Client: The surface my minibinder covers combines a helix, a strand and nearby loops, with both hydrophobic and acidic side chains. It belongs to the nucleoid-associated protein FI687_04000 from Chloroflexota.

The target sequence is: MNRKMLRQAQKQSEKFQKDMAKMQQKLDSEKVETSVGGGMVKAIINGNMKLTSLHIDPEVIDPNDVEMLQDLIVTAINDGIEQIQEISNKKMSSITSGLNIPGLNI

The starting binder is: DLRRMRRDIRRLKRDLRRLLGEPNARKAFVDAAFLVRRVINKFRGSDDPEVQRLVRELQRLSRKYRRINREGEGEEIRRGLEELVRDVERV

Predicted structure:
Amino acid sequence: MNRKMLRQAQKQSEKFQKDMAKMQQKLDSEKVETSVGGGMVKAIINGNMKLTSLHIDPEVIDPNDVEMLQDLIVTAINDGIEQIQEISNKKMSSITSGLNIPGLNI
Amino acid sequence: DLRRMRRDIRRLKRDLRRLLGEPNARKAFVDAAFLVRRVINKFRGSDDPEVQRLVRELQRLSRKYRRINREGEGEEIRRGLEELVRDVERV
Repeated sequence: MNRKMLRQAQKQSEKFQKDMAKMQQKLDSEKVETSVGGGMVKAIINGNMKLTSLHIDPEVIDPNDVEMLQDLIVTAINDGIEQIQEISNKKMSSITSGLNIPGLNI
Repeated sequence: DLRRMRRDIRRLKRDLRRLLGEPNARKAFVDAAFLVRRVINKFRGSDDPEVQRLVRELQRLSRKYRRINREGEGEEIRRGLEELVRDVERV
């Protein structure tokens, strides 16, 4: 491999790494808000799969029915994780679809 | 209390039918389960024997569908929602 081809490969590798870093930064700023129970429970999940906000309406707090609250919370969080996962998958697919690598055609 | 519960059950039935049209089956099922539990909780303290009977029937339905609410996937969720709505219609 001559030096010109090696420098070109290094430059392409550096660009790919830079593009991946930019995408990760954009994912870090992504968030979704989910709502269940007619708005009684709301959750915000960010692009790092972190729950950053949880709102619980006092009306849904019942010491004699903790399971209802648990079900609402679990559903709100899991829905948010699923939505942020779809956003992440779409962004990754956009980056990888721009790569034309032989043998990576799936 | 009985007249109020019958009114709330009619509203529950209407709301459950609307949830059948919700494209997110998981959220629709959780919202349906929440609406049933809210009626249960509102009336569980009543002294009226007929209200108590209706509360027990709704509690039975809530327990019947609990596994699907927590662990159901895919078509099972949509089918479970349809069955829950059908069962509540008979209350």

Consultant: The structures are computer models, and every effect on binding is predicted from them, not measured. Each trial is compared with the parent, the best design so far.

Client: The first change is R11Q, in the binder's helix 1, where R11 has no stable contact with the target. Is this variant predicted to be the better binder?

Consultant: No, it is predicted to be comparable. Q11 also stays clear of the target. Binder N24 picks up a hydrogen bond to target D79, with no evident benefit.

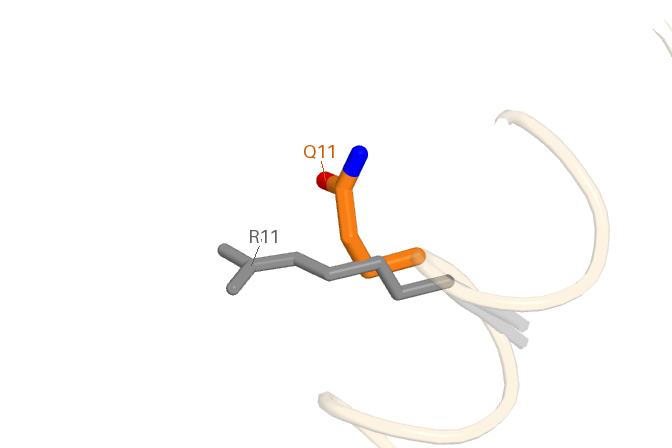
R11Q, with no target residue near enough to draw; close-ups show the old side chain in gray, the new in orange and target residues in blue. In every panel, a dashed line is a polar contact in that particular model; some don't hold up in repeat predictions, and the text doesn't count them.

Client: Binder D31, in helix 2, hydrogen bonds to the backbone of target G37. Say we put in D31R. Gain, loss or no real change?

Consultant: A predicted loss. The variant cannot be placed reliably on the target, so its contacts are unknown. Arginine may be too long for a spot so close to the target's glycine-rich loop.

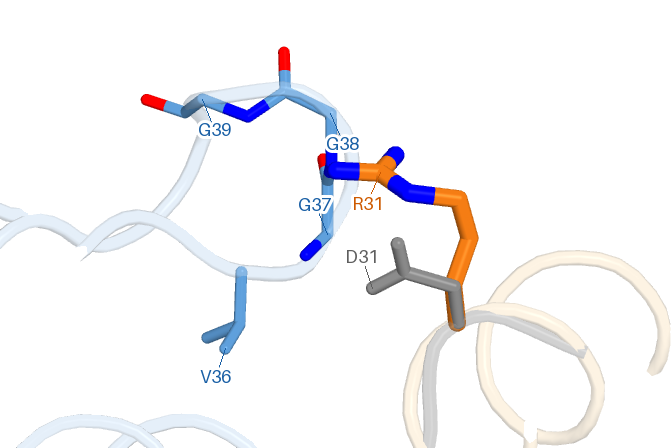
D31R overlaid on the parent's pose, with target V36, G37, G38 and G39.

Client: V91, the binder's last residue, makes no lasting target contact. Is it true that V91I would leave binding unaffected?

Consultant: Yes, essentially unaffected in the prediction. I91 makes none either, so its extra carbon presumably has nothing to act on.

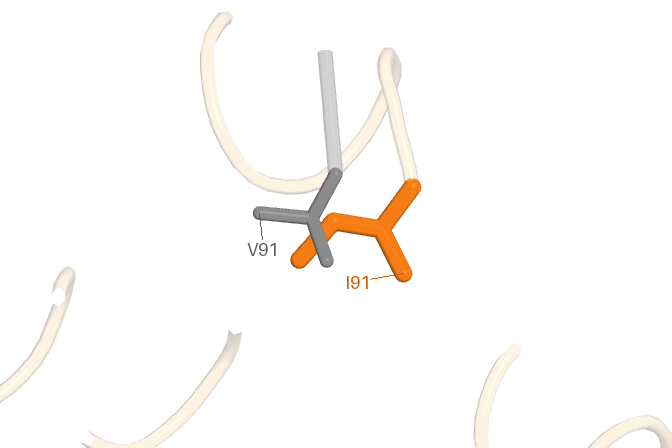
V91I, with no target residue within drawing range.

Client: In helix 3, binder R66 forms a salt bridge with target E67. Is R66H predicted to bind better?

Consultant: No, it is predicted to be about the same. H66 only grazes E67, while binder N24 gains a hydrogen bond to target D79 and binder R37 a salt bridge to target D71. These may compensate, or the original bridge may contribute little.

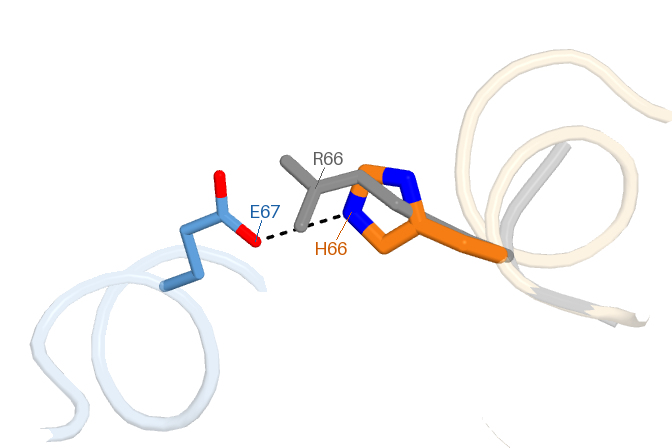
R66H beside target E67.

Client: Binder L61, also in helix 3, has no regular partner on the target. Would L61I bring a gain, a loss or neither?

Consultant: No real change is expected. I61 likewise stays out of the interface. The salt bridge from binder K27 to target D79 disappears, for no reason the contacts reveal and at no apparent cost.

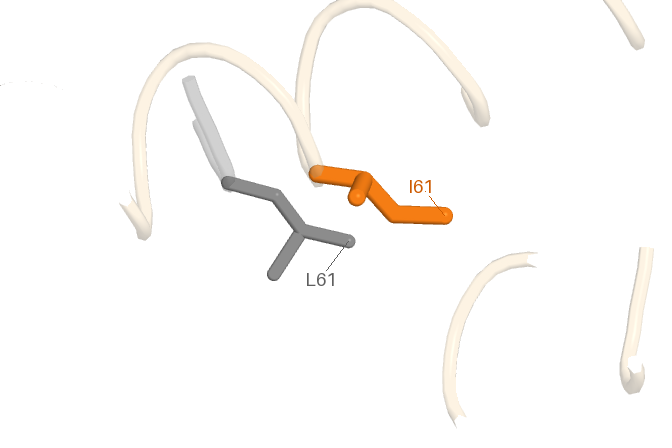
L61I, with no target residue close enough to show.

Client: Binder F34, in helix 2, rests against target G37, M40, V60, M68 and L72. Would F34I leave binding as it is?

Consultant: No, predicted binding drops sharply, and no trustworthy bound arrangement emerges. The broad aromatic ring probably fills this hydrophobic hollow in a way that the smaller, branched isoleucine cannot.

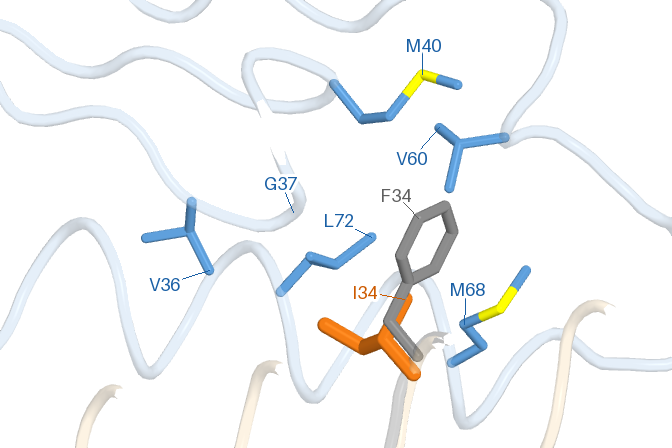
F34I among target V36, G37, M40, V60, M68 and L72.

Client: Back to binder D31 and its hydrogen bond to the backbone of target G37. Is D31S predicted to be the better binder?

Consultant: No, it comes out comparable. S31 also bonds to that backbone. Binder V30 gains contact with target D71, and binder R37 loses contact with target M68. Taken with D31R, this suggests that a short hydrogen-bonding side chain matters more here than negative charge.

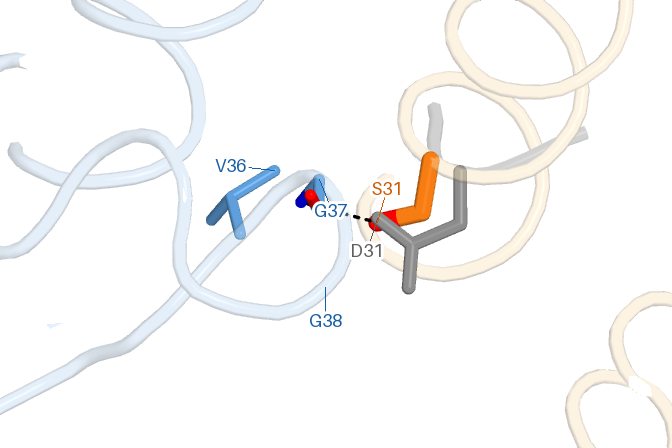
D31S next to target V36, G37 and G38.

Client: Binder V30, in helix 2, sits against target L72 and T75. Say we introduce V30N. Does binding rise, fall or hold?

Consultant: It is predicted to fall, and the variant's placement is uncertain. Asparagine is close to valine in size, but its amide is probably costly to shield from water against this largely nonpolar patch.

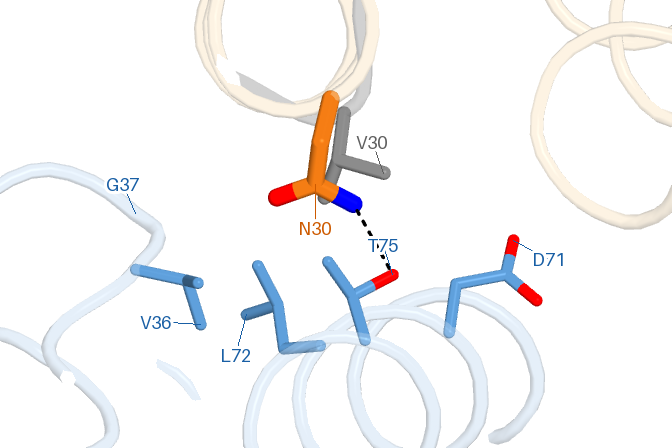
V30N with target V36, G37, D71, L72 and T75.

Client: Binder K27, in helix 2, hydrogen bonds to the backbone of target S35, lies against V36 and D79, and forms a salt bridge with D79. Is binding indifferent to K27R?

Consultant: Essentially yes, as modelled. R27 keeps the V36 contact and the salt bridge but lacks the S35 bond, while binder R37 adds a bridge to target D71. A long, positive side chain of either kind seems to serve.

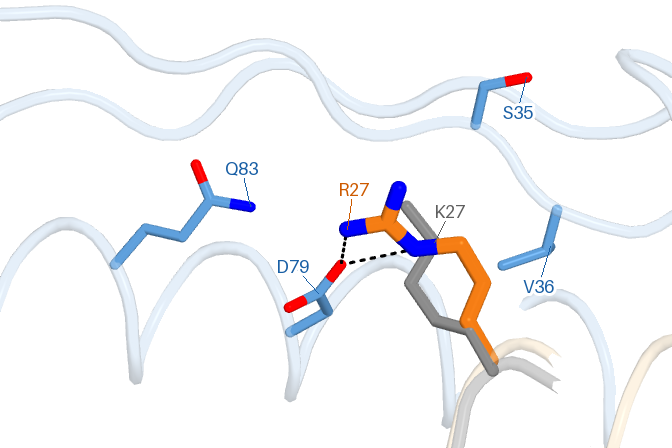
K27R with target S35, V36, D79 and Q83.

Client: Binder R70, in helix 3, makes a salt bridge with target D71. Does R70V come out ahead?

Consultant: No, predicted binding is similar. V70 has no persistent target contact, but binder R37 now pairs with D71, which may make up for the loss.

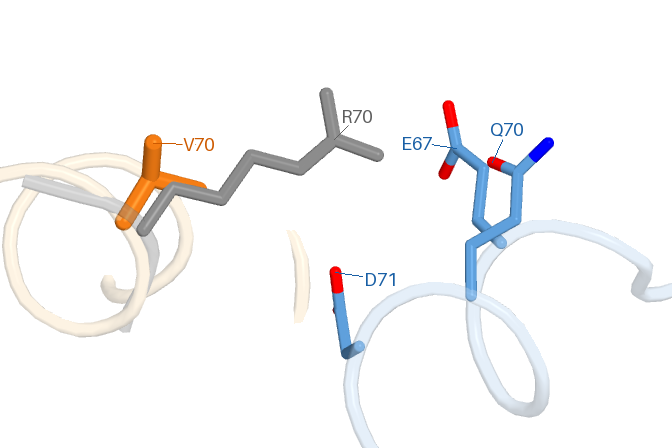
R70V with target E67, Q70 and D71.

Client: In the parent, R37 of helix 2 forms a salt bridge with target D65 and leans on M68. Suppose we make R37S. Gain, loss or no real change?

Consultant: A predicted gain, so R37S is carried forward in the new parent. S37 only brushes D65 and M68, and binder R66 takes over the bridge to D65. A smaller residue may relieve crowding between the arginines, though the contacts alone do not establish that.

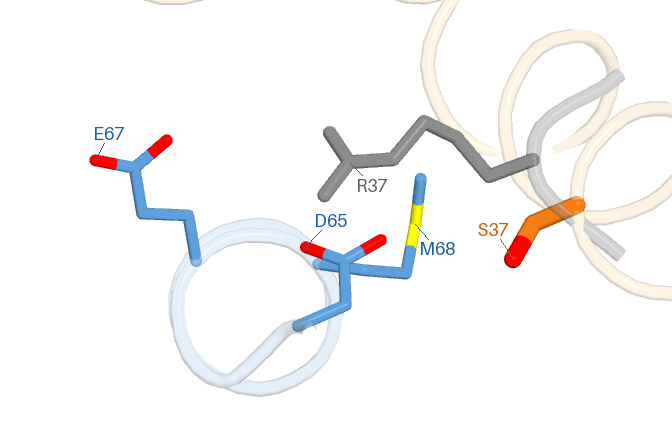
R37S with target D65, E67 and M68.

Client: On that parent, V30R replaces the binder valine lying against target L72 and T75. Is it true that binding would be unaffected?

Consultant: No, it is expected to drop steeply. The model offers no dependable complex. As with asparagine, polarity probably suits this patch poorly, and arginine adds bulk that nearby target D71 apparently cannot redeem.

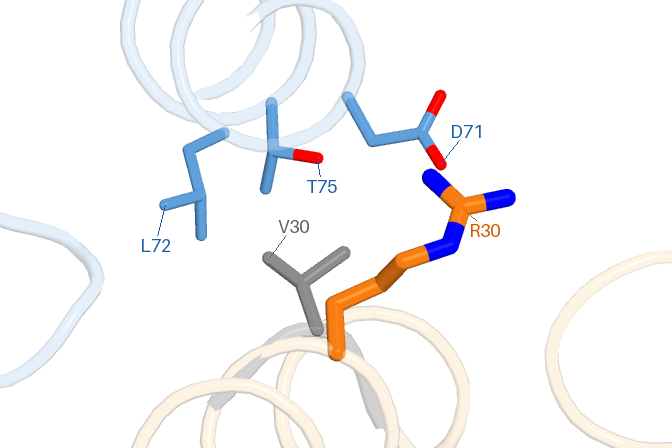
V30R with target D71, L72 and T75.

Client: Binder R38, in helix 2, just skims target M40 and E59. Is R38Q predicted to be the better binder?

Consultant: No, the two are predicted to be about level. Q38 has only a faint contact with M40, and binder K27 gains packing against target D79. This position appears too peripheral for its charge to matter much.

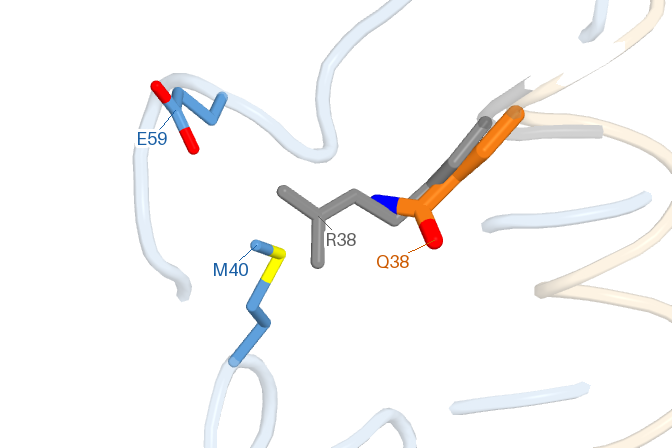
R38Q near target M40 and E59.

Client: Return to binder F34, whose ring sits among target G37, M40, V60, M68 and L72. Say we engineer in F34T. Do we gain, lose or stay level?

Consultant: The predicted loss is large, and the parent stays R37S. The variant's position on the target is too uncertain to assign contacts. Threonine is smaller than phenylalanine and partly polar. Since nonpolar isoleucine also fares badly, the hollow seems to need size and shape as well as hydrophobicity.

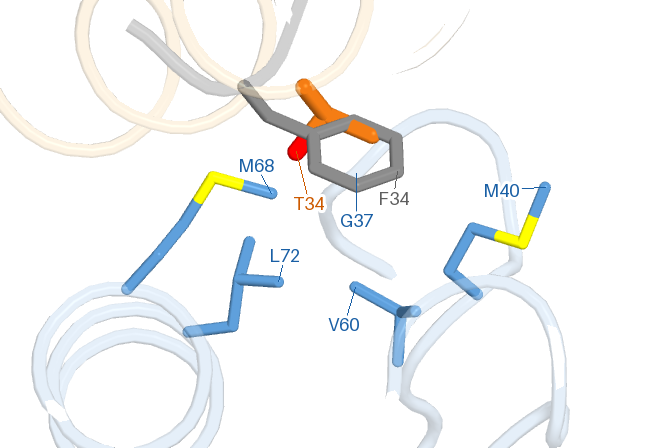
F34T among target G37, M40, V60, M68 and L72.

Client: Binder N41, further along helix 2, hydrogen bonds to target D62. Would N41R leave binding where it is?

Consultant: No, predicted binding rises greatly, and the parent becomes R37S+N41R. R41 lies along D62 and hydrogen bonds to the backbone of target E59 and I61. Arginine's reach and multiple donors probably let it grip carbonyls that asparagine misses. Binder V30 also gains contact with target V36 and D71, and binder A33 with target M68, suggesting a closer fit, although binder R70 loses a salt bridge to target E67.

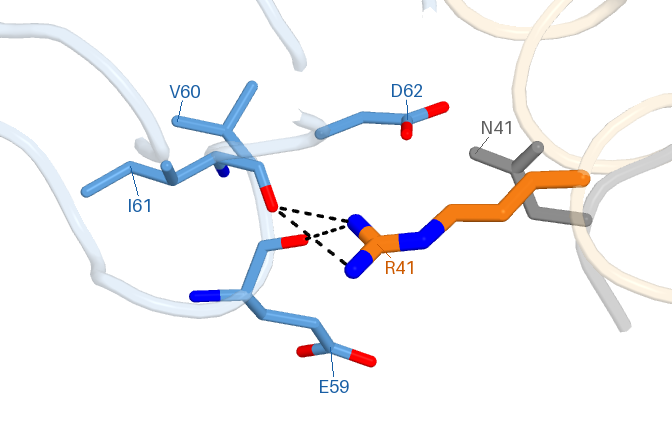
N41R with target E59, V60, I61 and D62.

Client: In this parent, binder V30 touches target V36, D71, L72 and T75. Is V30N predicted to make the better binder in this setting?

Consultant: No, it is predicted to be far worse. N30 still meets L72 and T75 and adds a hydrogen bond to T75, but no longer rests on V36 or D71. Binder N24 loses its bond to target D79, and binder K27 lets go of target S35 and V36. One new hydrogen bond apparently cannot pay for burying an amide, and this end of the interface seems to loosen.

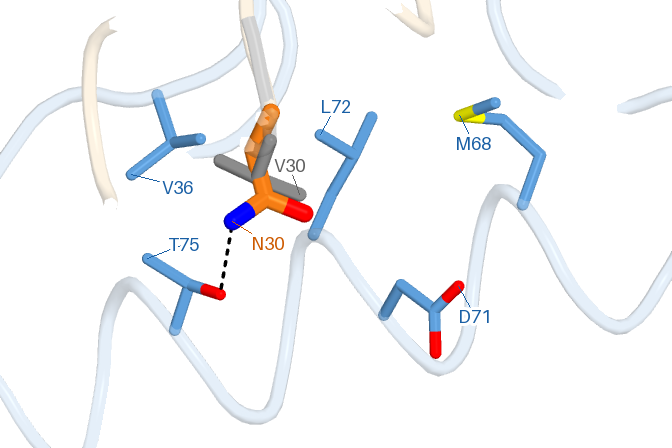
V30N with target V36, M68, D71, L72 and T75.

Client: Binder A33, in helix 2, lies against target M68. Say we put in A33L. Gain, loss or no real change?

Consultant: A gain is predicted, and A33L is carried forward. L33 also contacts M68, and its larger nonpolar side chain probably covers more of the methionine. Binder R66 gives up its packing and salt bridge with target E67 to settle against M68, while binder R70 regains its bridge to E67. That rearrangement may contribute too.

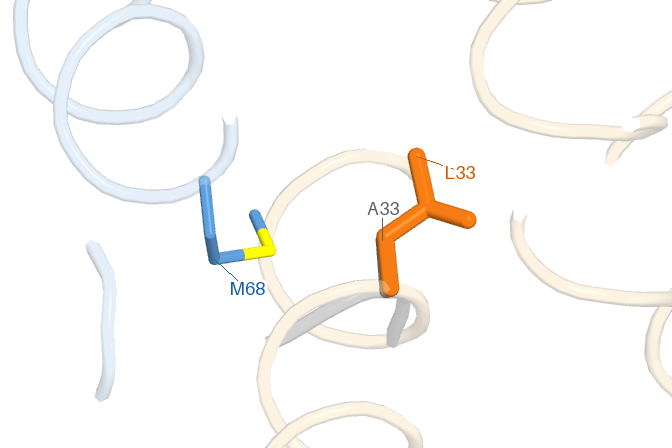
A33L beside target M68.

Client: Which design is best overall?

Consultant: A33L+R37S+N41R, which is predicted to bind far better than the start and has a confidently modelled interface.

Its sequence is: DLRRMRRDIRRLKRDLRRLLGEPNARKAFVDALFLVSRVIRKFRGSDDPEVQRLVRELQRLSRKYRRINREGEGEEIRRGLEELVRDVERV

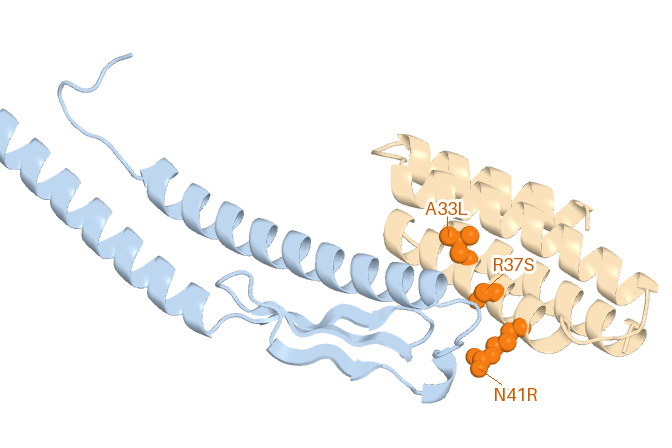
The whole final complex, with the target in pale blue, the binder in pale orange and the side chains of A33L+R37S+N41R as orange spheres.

Client: So what does this target want from a binder?

Consultant: The predictions favor a hydrophobic center on binder helix 2. That means an aromatic F34 in the hollow lined by target M40, V60, M68 and L72, a compact nonpolar V30 against target L72 and T75, and leucine over alanine at 33 to cover target M68.

Around that center, they favor polar side chains whose length fits the gap. Binder 41 does better as a long arginine reaching the backbone of target E59 and I61, while 31 suits a short aspartate or serine beside target G37. Serine is preferred to arginine at binder 37, and either lysine or arginine serves at 27, facing target D79. Binder R66 and R70 meet the target's acidic edge, though each is individually replaceable in the starting design.

The predictions argue against shrinking binder F34, putting a polar or charged residue at 30, or placing arginine at 31. The changes tried at binder 11, 38, 61 and 91, at the margin or away from the target, make little predicted difference.